Mutating a nanobody against a Sulfurospirillum DUF493 protein

The target is a DUF493 domain-containing protein from an unclassified Sulfurospirillum, and this sequence may be just one domain of it: MAISQELKLDYPCRWQYKAIVESGVDVHSLVVAILDEREFSLRPSKNSAQGKYESHTITVLVHSDDDRKTIFETLKKEEKIKFVL

The starting binder is a nanobody of 116 residues: QVQLQESGGGLVQAGGSLRLSCVASGRSISDDAMVWFRQAPGKERKFVAAIQDEKTLYAESVKGRFTISRDNAKNTVHLQMNSLKPEDTAVYYCHSVNHYIASEYWGKGTQVTVSS

Predicted complex (target, then binder):
């Protein structure tokens, strides 16, 4: 039986999500809609899939384990975001 | 702590096949996003394939030739590489990510060399 161990983070902290989307998706507008009034930064990732897909790194200030997980789940539910890393 | 161990690399002629394995220890990776990357000498690390739950994604350069799969009973992710080309020559790395537990790990890599 494996024992799951959650890493303890010092909050608030900046956390990164990598969103993989099809090329041409307006990632900025999508992330603005998801993060509402929350401040974030967004940049393309050099490790993205080439051709059909792009990877974008979203950096956002998170305030708790629940905040970090809620943001992940919201990003993961977005149909235009194919993967969240 | 998670430890990722890649295996199955080696030397193969163009047109051949290899099957890479990434075995995890320390905890179950069934809920993780699992990713294969590769890095050719002097190049940046490039995405190859990813699997999360039952969704898969492939770099265009490998689509149709490579297949990522997961065996949760063995805590293992595989990369089946068919129709290999010299351009596939690289060190292949396994990577795990789980935002629910703030977990991110890399394997040490396995060399794949495809000769013409």
């Amino acid at each position: 039986m494996a024992i799951s161990q959650e890493l303890k983070l010092d909050y608030p902290c900046r956390w990164q999500y990598k969103a993989i989307v099809e090329s041409g998706v307006d990632v900025h507008s999508l992330v603005v809609a998801i993060l509402d009034e929350r401040e974030f930064s967004l940049r393309p990732s050099k490790n993205s899939a080439q051709g059909k897909y792009e990877s974008h790194t979203i950096t956002v200030l998170v305030h708790s384990d629940d905040d970090r997980k809620t943001i992940f789940e919201t990003l993961k539910k977005e149909e235009k975001i194919k993967f969240v890393l | 702590q998670v430890q990722l161990q890649e295996s199955g690399g080696g030397l193969v002629q163009a047109g051949g096949s290899l099957r890479l394995s990434c075995v995890a220890s320390g905890r179950s990776i069934s809920d993780d996003a699992m990713v294969w990357f590769r890095q050719a000498p002097g190049k940046e690390r490039k995405f190859v394939a990813a699997i999360q739950d039952e969704k898969t994604l492939y770099a265009e350069s490998v689509k149709g030739r490579f297949t990522i799969s997961r065996d949760n009973a063995k805590n293992t992710v595989h990369l089946q590489m068919n129709s290999l080309k010299p351009e596939d020559t690289a060190v292949y790395y396994c990577h795990s990510v789980n935002h629910y537990i703030a977990s991110e790990y890399w394997g040490k890599g396995t060399q794949v060399t495809v000769s013409s």

The site spans the target's N-terminal loop, a helix running through Arg68, Phe72 and Lys76, and strands bearing Trp15, Ile20, Tyr53, Phe83 and Leu85. Both chains are numbered sequentially, without an antibody numbering scheme. Every structure and effect described here comes from computer prediction of the interface, not from measurement. Each round mutates the parent, meaning the best design so far, and is compared with it.

1. What does Tyr100→Glu do in the binder's CDR3? The tyrosine lies against the target's Lys69, Phe72 and Glu73, while its backbone hydrogen-bonds to Arg68. The mutation is computed to be unfavorable. The mutant cannot be placed on the target with confidence, so its contacts are unknown, but losing the ring and bringing an acid near Glu73 may both cost something.

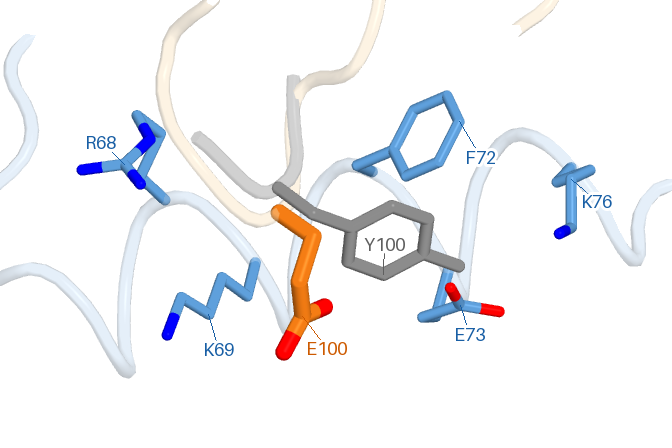
Tyr100→Glu near Lys69, Phe72 and Glu73, with the old side chain gray, the new one orange and target residues blue. Each close-up shows one of several predicted models, with close polar atoms joined by dashes; the text follows the consensus of the predictions, so the two can differ.

2. How about Tyr100→Phe, which removes only the hydroxyl from the ring resting on that helix? The result is a poorer predicted binder. Phenylalanine keeps the same packing and the backbone bond to Arg68, so the contacts do not explain the loss. Perhaps a wholly nonpolar side chain is ill suited to such charged surroundings.

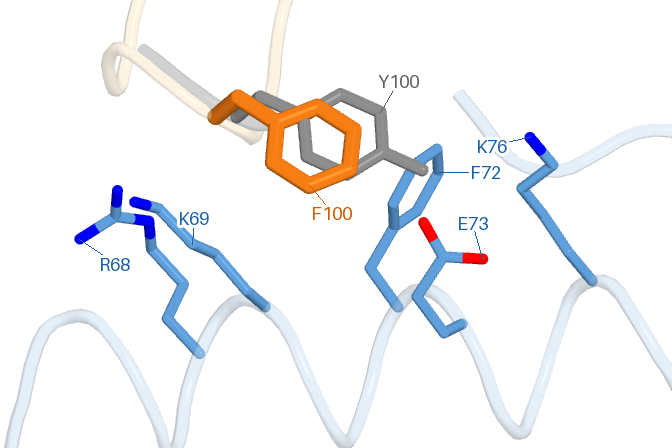
Tyr100→Phe beside the target's Arg68, Lys69, Phe72 and Glu73.

3. What happens next door with Ile101→Arg? The isoleucine touches the target's Glu6 and shares a backbone hydrogen bond with Leu7. Predicted affinity increases, and this mutant becomes the parent. Arginine keeps the backbone bond but gives up the Glu6 contact and forms no salt bridge. The contacts leave the gain unexplained, though a positive charge may be welcome in the vicinity of Glu6.

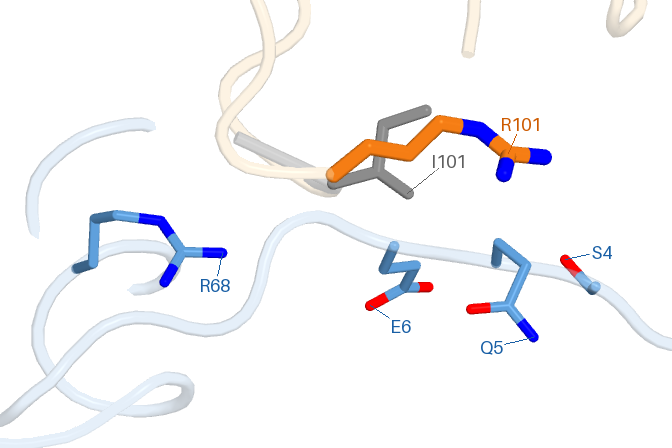
Ile101→Arg with the target's Ser4, Gln5, Glu6 and Arg68.

4. In CDR2, Ala59 only grazes the target's Ala49, so what comes of Ala59→Gln? The modelled interface deteriorates. Glutamine reaches the target's Gly51 and hydrogen-bonds to the backbone of Lys52, but the binder's Ala102 loses touch with Leu7. A new contact at one edge may come at a price at another.

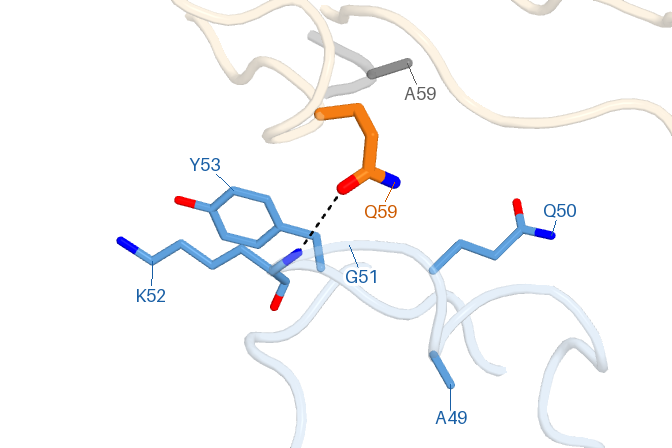
Ala59→Gln beside the target loop from Ala49 to Tyr53.

5. Ala50, also in CDR2, sits against the target's Phe83. What is the effect of Ala50→Glu? It is predicted to destabilize the complex severely. Glutamate still touches Phe83 but finds no polar partner on the target. The likely trouble is a larger, charged group pressed onto a hydrophobic surface, where it must shed water without compensation.

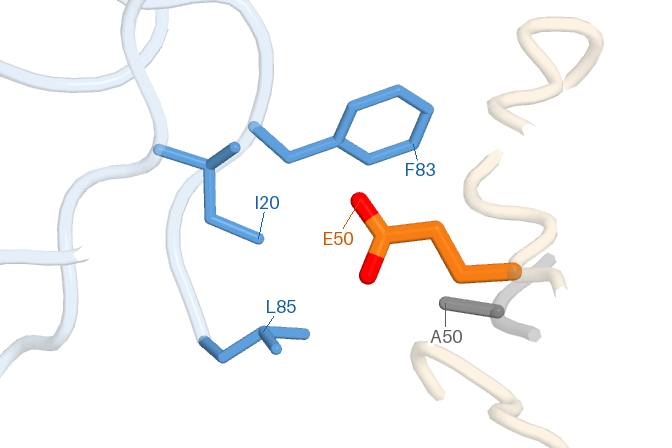
Ala50→Glu facing the target's Ile20, Phe83 and Leu85.

6. Arg101 meets the target through its backbone bond with Leu7, so how does Arg101→Pro fare? Predicted affinity decreases. Proline touches Glu6, the bond to Leu7 passes to the binder's Ala102, and the nanobody shifts. Its Gln52 gains contact with Lys76 and its Ser103 with Glu6, but Val35 leaves Leu85, Leu57 leaves Ile20, and Tyr100 loses its bond to Arg68. Proline's constrained backbone, which has no amide hydrogen, probably alters how the loop lies.

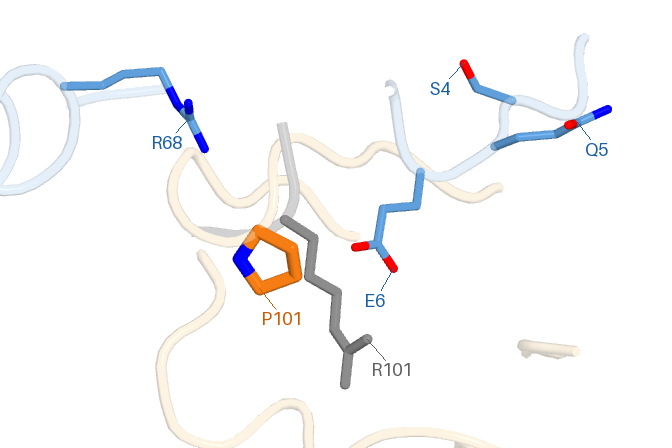
Arg101→Pro alongside the target's Ser4, Gln5, Glu6 and Arg68.

7. The binder's Ala102 nestles among the target's Leu7, Leu9, Trp15 and Arg68. What does the added hydroxyl of Ala102→Ser bring? This mutation is computed to be unfavorable. Serine retains only the contacts with Leu9 and Trp15, which suggests that this largely hydrophobic pocket prefers a plain methyl group.

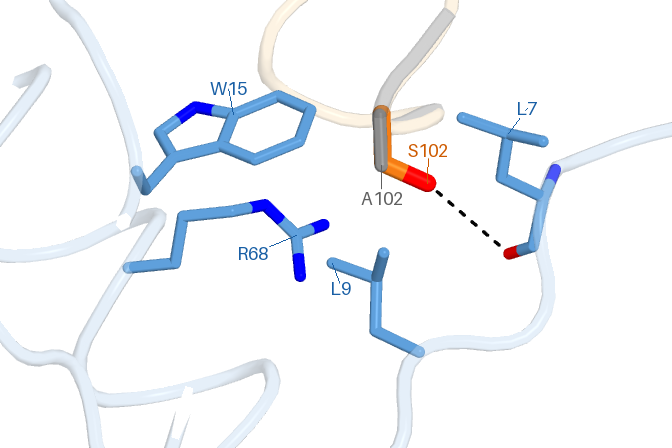
Ala102→Ser among the target's Leu7, Leu9, Trp15 and Arg68.

8. And Ala102→Leu, which offers those same four residues a larger hydrophobic side chain? It gives a far poorer predicted binder. Leucine touches all four and adds a backbone bond with Leu7, but the nanobody moves. Its Gln52 gains contact with Lys76, and its Lys55 with Ile81 and Lys82, while Val35 parts from Leu85, His99 from Tyr17, and Tyr100 loses its bond to Arg68. The pocket seems too small to take leucine without disturbing the rest.

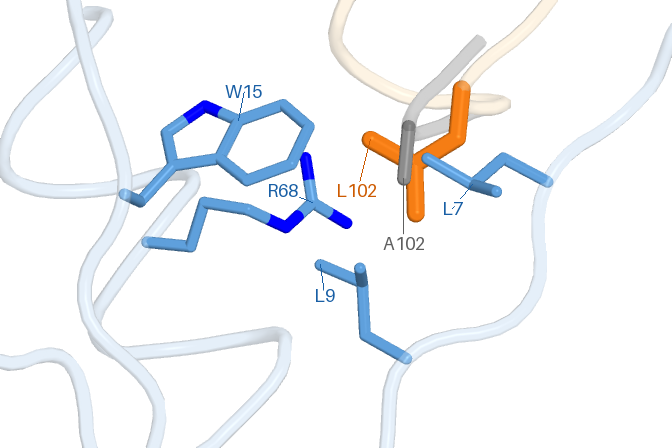
Ala102→Leu with the target's Leu7, Leu9, Trp15 and Arg68 around it.

9. Gln52 in CDR2 rests on the target's Phe83 and hydrogen-bonds to the backbone of Val84. Where does Gln52→Tyr lead? The modelled interface deteriorates. The ring touches Phe72, Lys76 and Phe83, but the Val84 bond disappears, as does the contact between the binder's Ala102 and Leu7. Broader packing apparently cannot replace a well-placed amide.

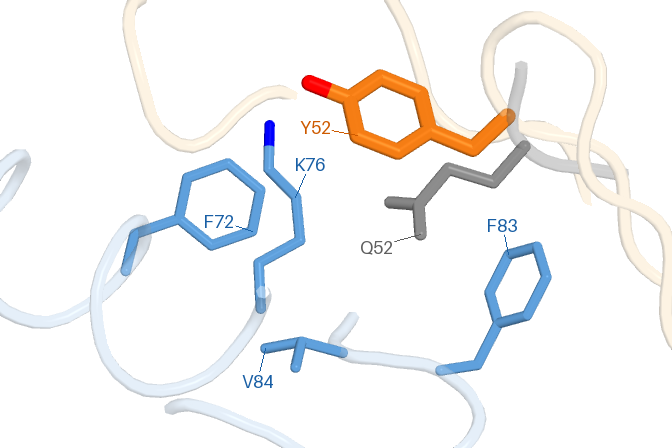
Gln52→Tyr near the target's Phe72, Lys76, Phe83 and Val84.

10. In the current parent, Tyr100 has its earlier helix contacts and also hydrogen-bonds to the target's Glu73. What follows from Tyr100→Trp? Predicted affinity is about unchanged, and the parent stays. Tryptophan keeps Lys69, Glu73 and the backbone bond to Arg68, but loses Phe72 and the hydrogen bond to Glu73. Its larger ring, which still carries a polar group, may make up the difference.

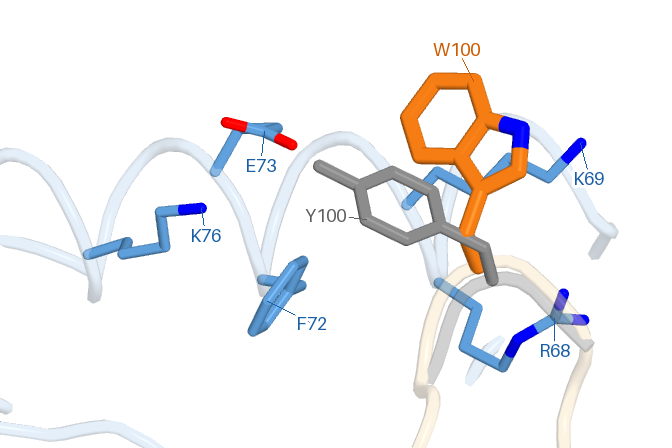
Tyr100→Trp against the target's Arg68, Lys69, Phe72 and Glu73.

11. What about Ala33→Val in CDR1, where the alanine just brushes the target's Leu85? The mutation is predicted to destabilize the complex. Valine contacts both Phe83 and Leu85, but the binder's Val35 no longer reaches Leu85. The extra bulk seems to displace a neighbor from a patch that is already occupied.

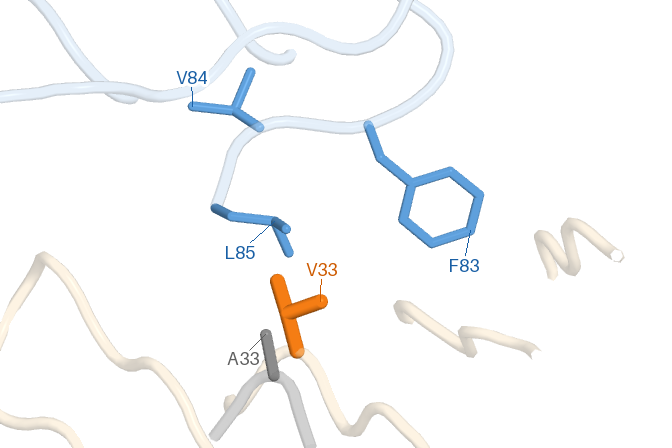
Ala33→Val beside the target's Phe83, Val84 and Leu85.

12. How does Gln52→Trp compare with the glutamine that touches the target's Phe83 and bonds to Val84? The mutant is a poorer predicted binder. Tryptophan keeps only the Phe83 contact. Both aromatic replacements forfeit the bond to the Val84 backbone, which strengthens the inference that this bond matters.

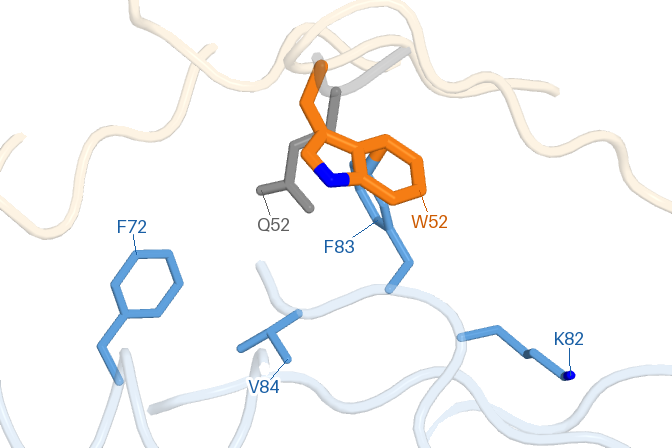
Gln52→Trp near the target's Phe72, Lys82, Phe83 and Val84.

13. Glu104 in CDR3 has no consistent contact with the target, so what should we expect of Glu104→Gln? The modelled interface improves, and the mutation joins Arg101 in the parent. Glutamine makes no consistent contact either, leaving no direct explanation. Removing a negative charge may ease longer-range repulsion or help the loop settle.

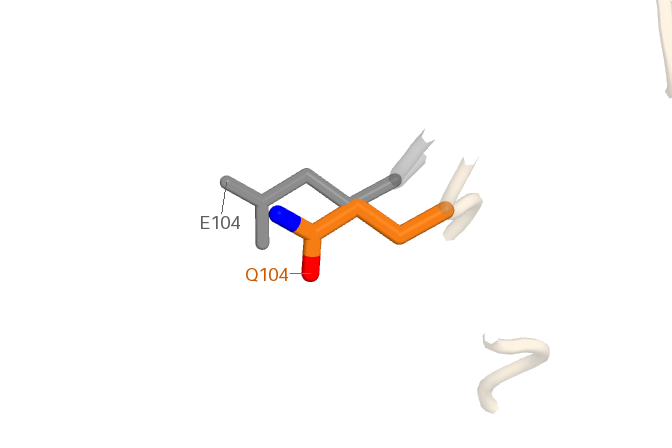
Glu104→Gln, with no target residue near enough to be drawn.

14. The binder's Leu57, in CDR2, lies across the target's Ile20, Tyr53 and Phe83. What does the isomeric swap Leu57→Ile do? Predicted affinity decreases. Isoleucine holds Tyr53 and Phe83 but misses Ile20, probably because it branches closer to the backbone and fills the space differently.

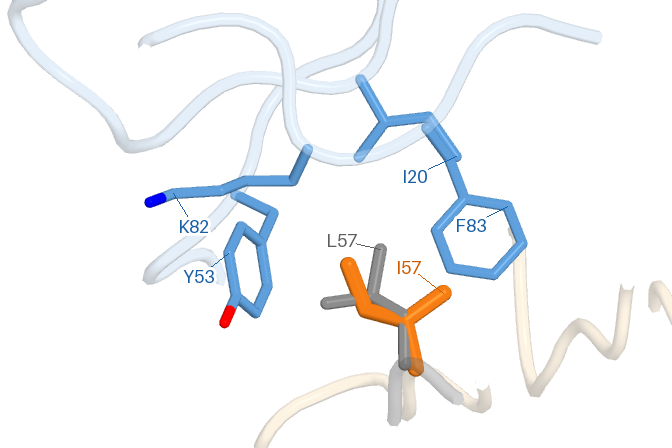
Leu57→Ile facing the target's Ile20, Tyr53 and Phe83.

15. How does Ala102→Ser behave in this newer parent, where the alanine touches the target's Leu9 and Trp15? Once again it is computed to be unfavorable. Serine keeps both contacts and bonds to the Leu7 backbone through its own backbone and its hydroxyl, while the binder's Ser103 picks up Glu6. These additions do not account for the outcome, but burying a polar group here may cost more than they repay.

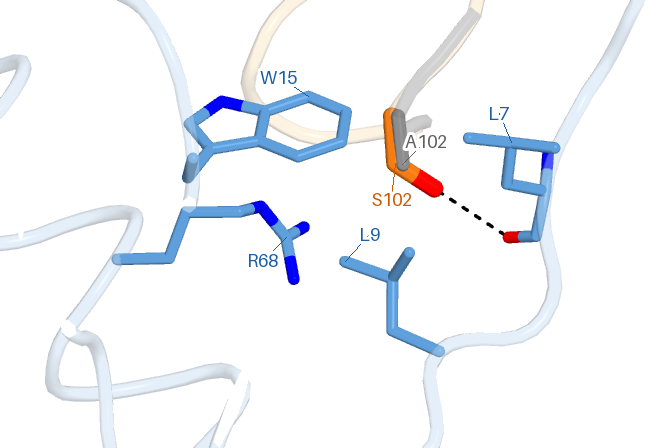
Ala102→Ser in the newer parent, near the target's Leu7, Leu9, Trp15 and Arg68.

16. What does Tyr100→Arg do, replacing a ring that touches the target's Lys69, Phe72 and Glu73 and hydrogen-bonds to Glu73? It is predicted to stabilize the complex and is carried forward. Arginine lets go of Lys69, keeps Phe72 and the backbone bond to Arg68, and forms a salt bridge with Glu73. Elsewhere, the binder's Ser103 meets Glu6 and the backbone of its Trp106 bonds to Ser4. The salt bridge plausibly outweighs the nearby like charge of the target's Lys76.

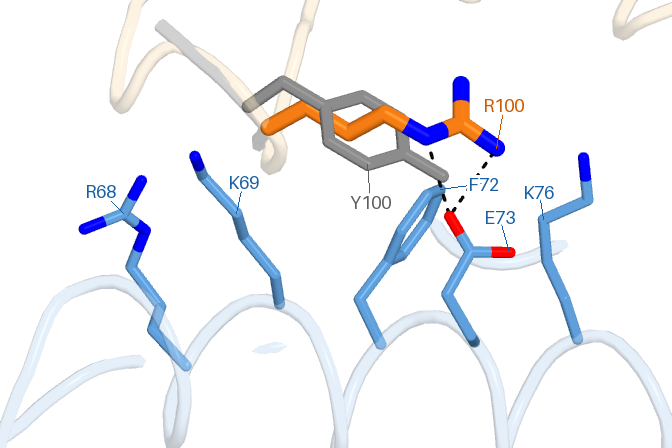
Tyr100→Arg with the target's Arg68, Phe72, Glu73 and Lys76.

The best design combines Tyr100→Arg, Ile101→Arg and Glu104→Gln, and is a far better predicted binder than the starting nanobody, with a confidently modelled interface: QVQLQESGGGLVQAGGSLRLSCVASGRSISDDAMVWFRQAPGKERKFVAAIQDEKTLYAESVKGRFTISRDNAKNTVHLQMNSLKPEDTAVYYCHSVNHRRASQYWGKGTQVTVSS

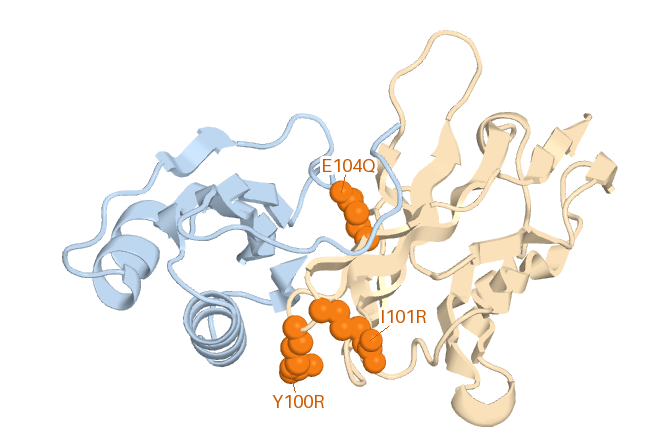
The whole final complex, with the target pale blue, the binder pale orange and the side chains that differ from the start as orange spheres.

What, then, does this target want? The predictions favor a close hydrophobic fit on its strands, with the binder's Ala50 on Phe83, Leu57 across Ile20, Tyr53 and Phe83, and Val35 and Val97 on Leu85. Gln52 supplies an amide for the target's Val84 backbone. The binder's His99, among Trp15, Tyr17, Phe72 and Leu85, and its Asp53, paired with Lys76, also sit in the interface, though neither is varied here.

In CDR3, the predictions favor arginine at 100 to pair with the target's Glu73, arginine at 101, a small nonpolar alanine at 102 against Leu9 and Trp15, and neutral glutamine at 104, with the backbone hydrogen-bonding along the target's N-terminal loop. All three retained mutations make CDR3 more positive, although charge is not proven to be the cause. The predictions argue against acids at binder positions 50 and 100, proline at 101, aromatic rings at 52, isoleucine at 57, and larger replacements for the alanines at 33, 59 and 102, even when these add contacts.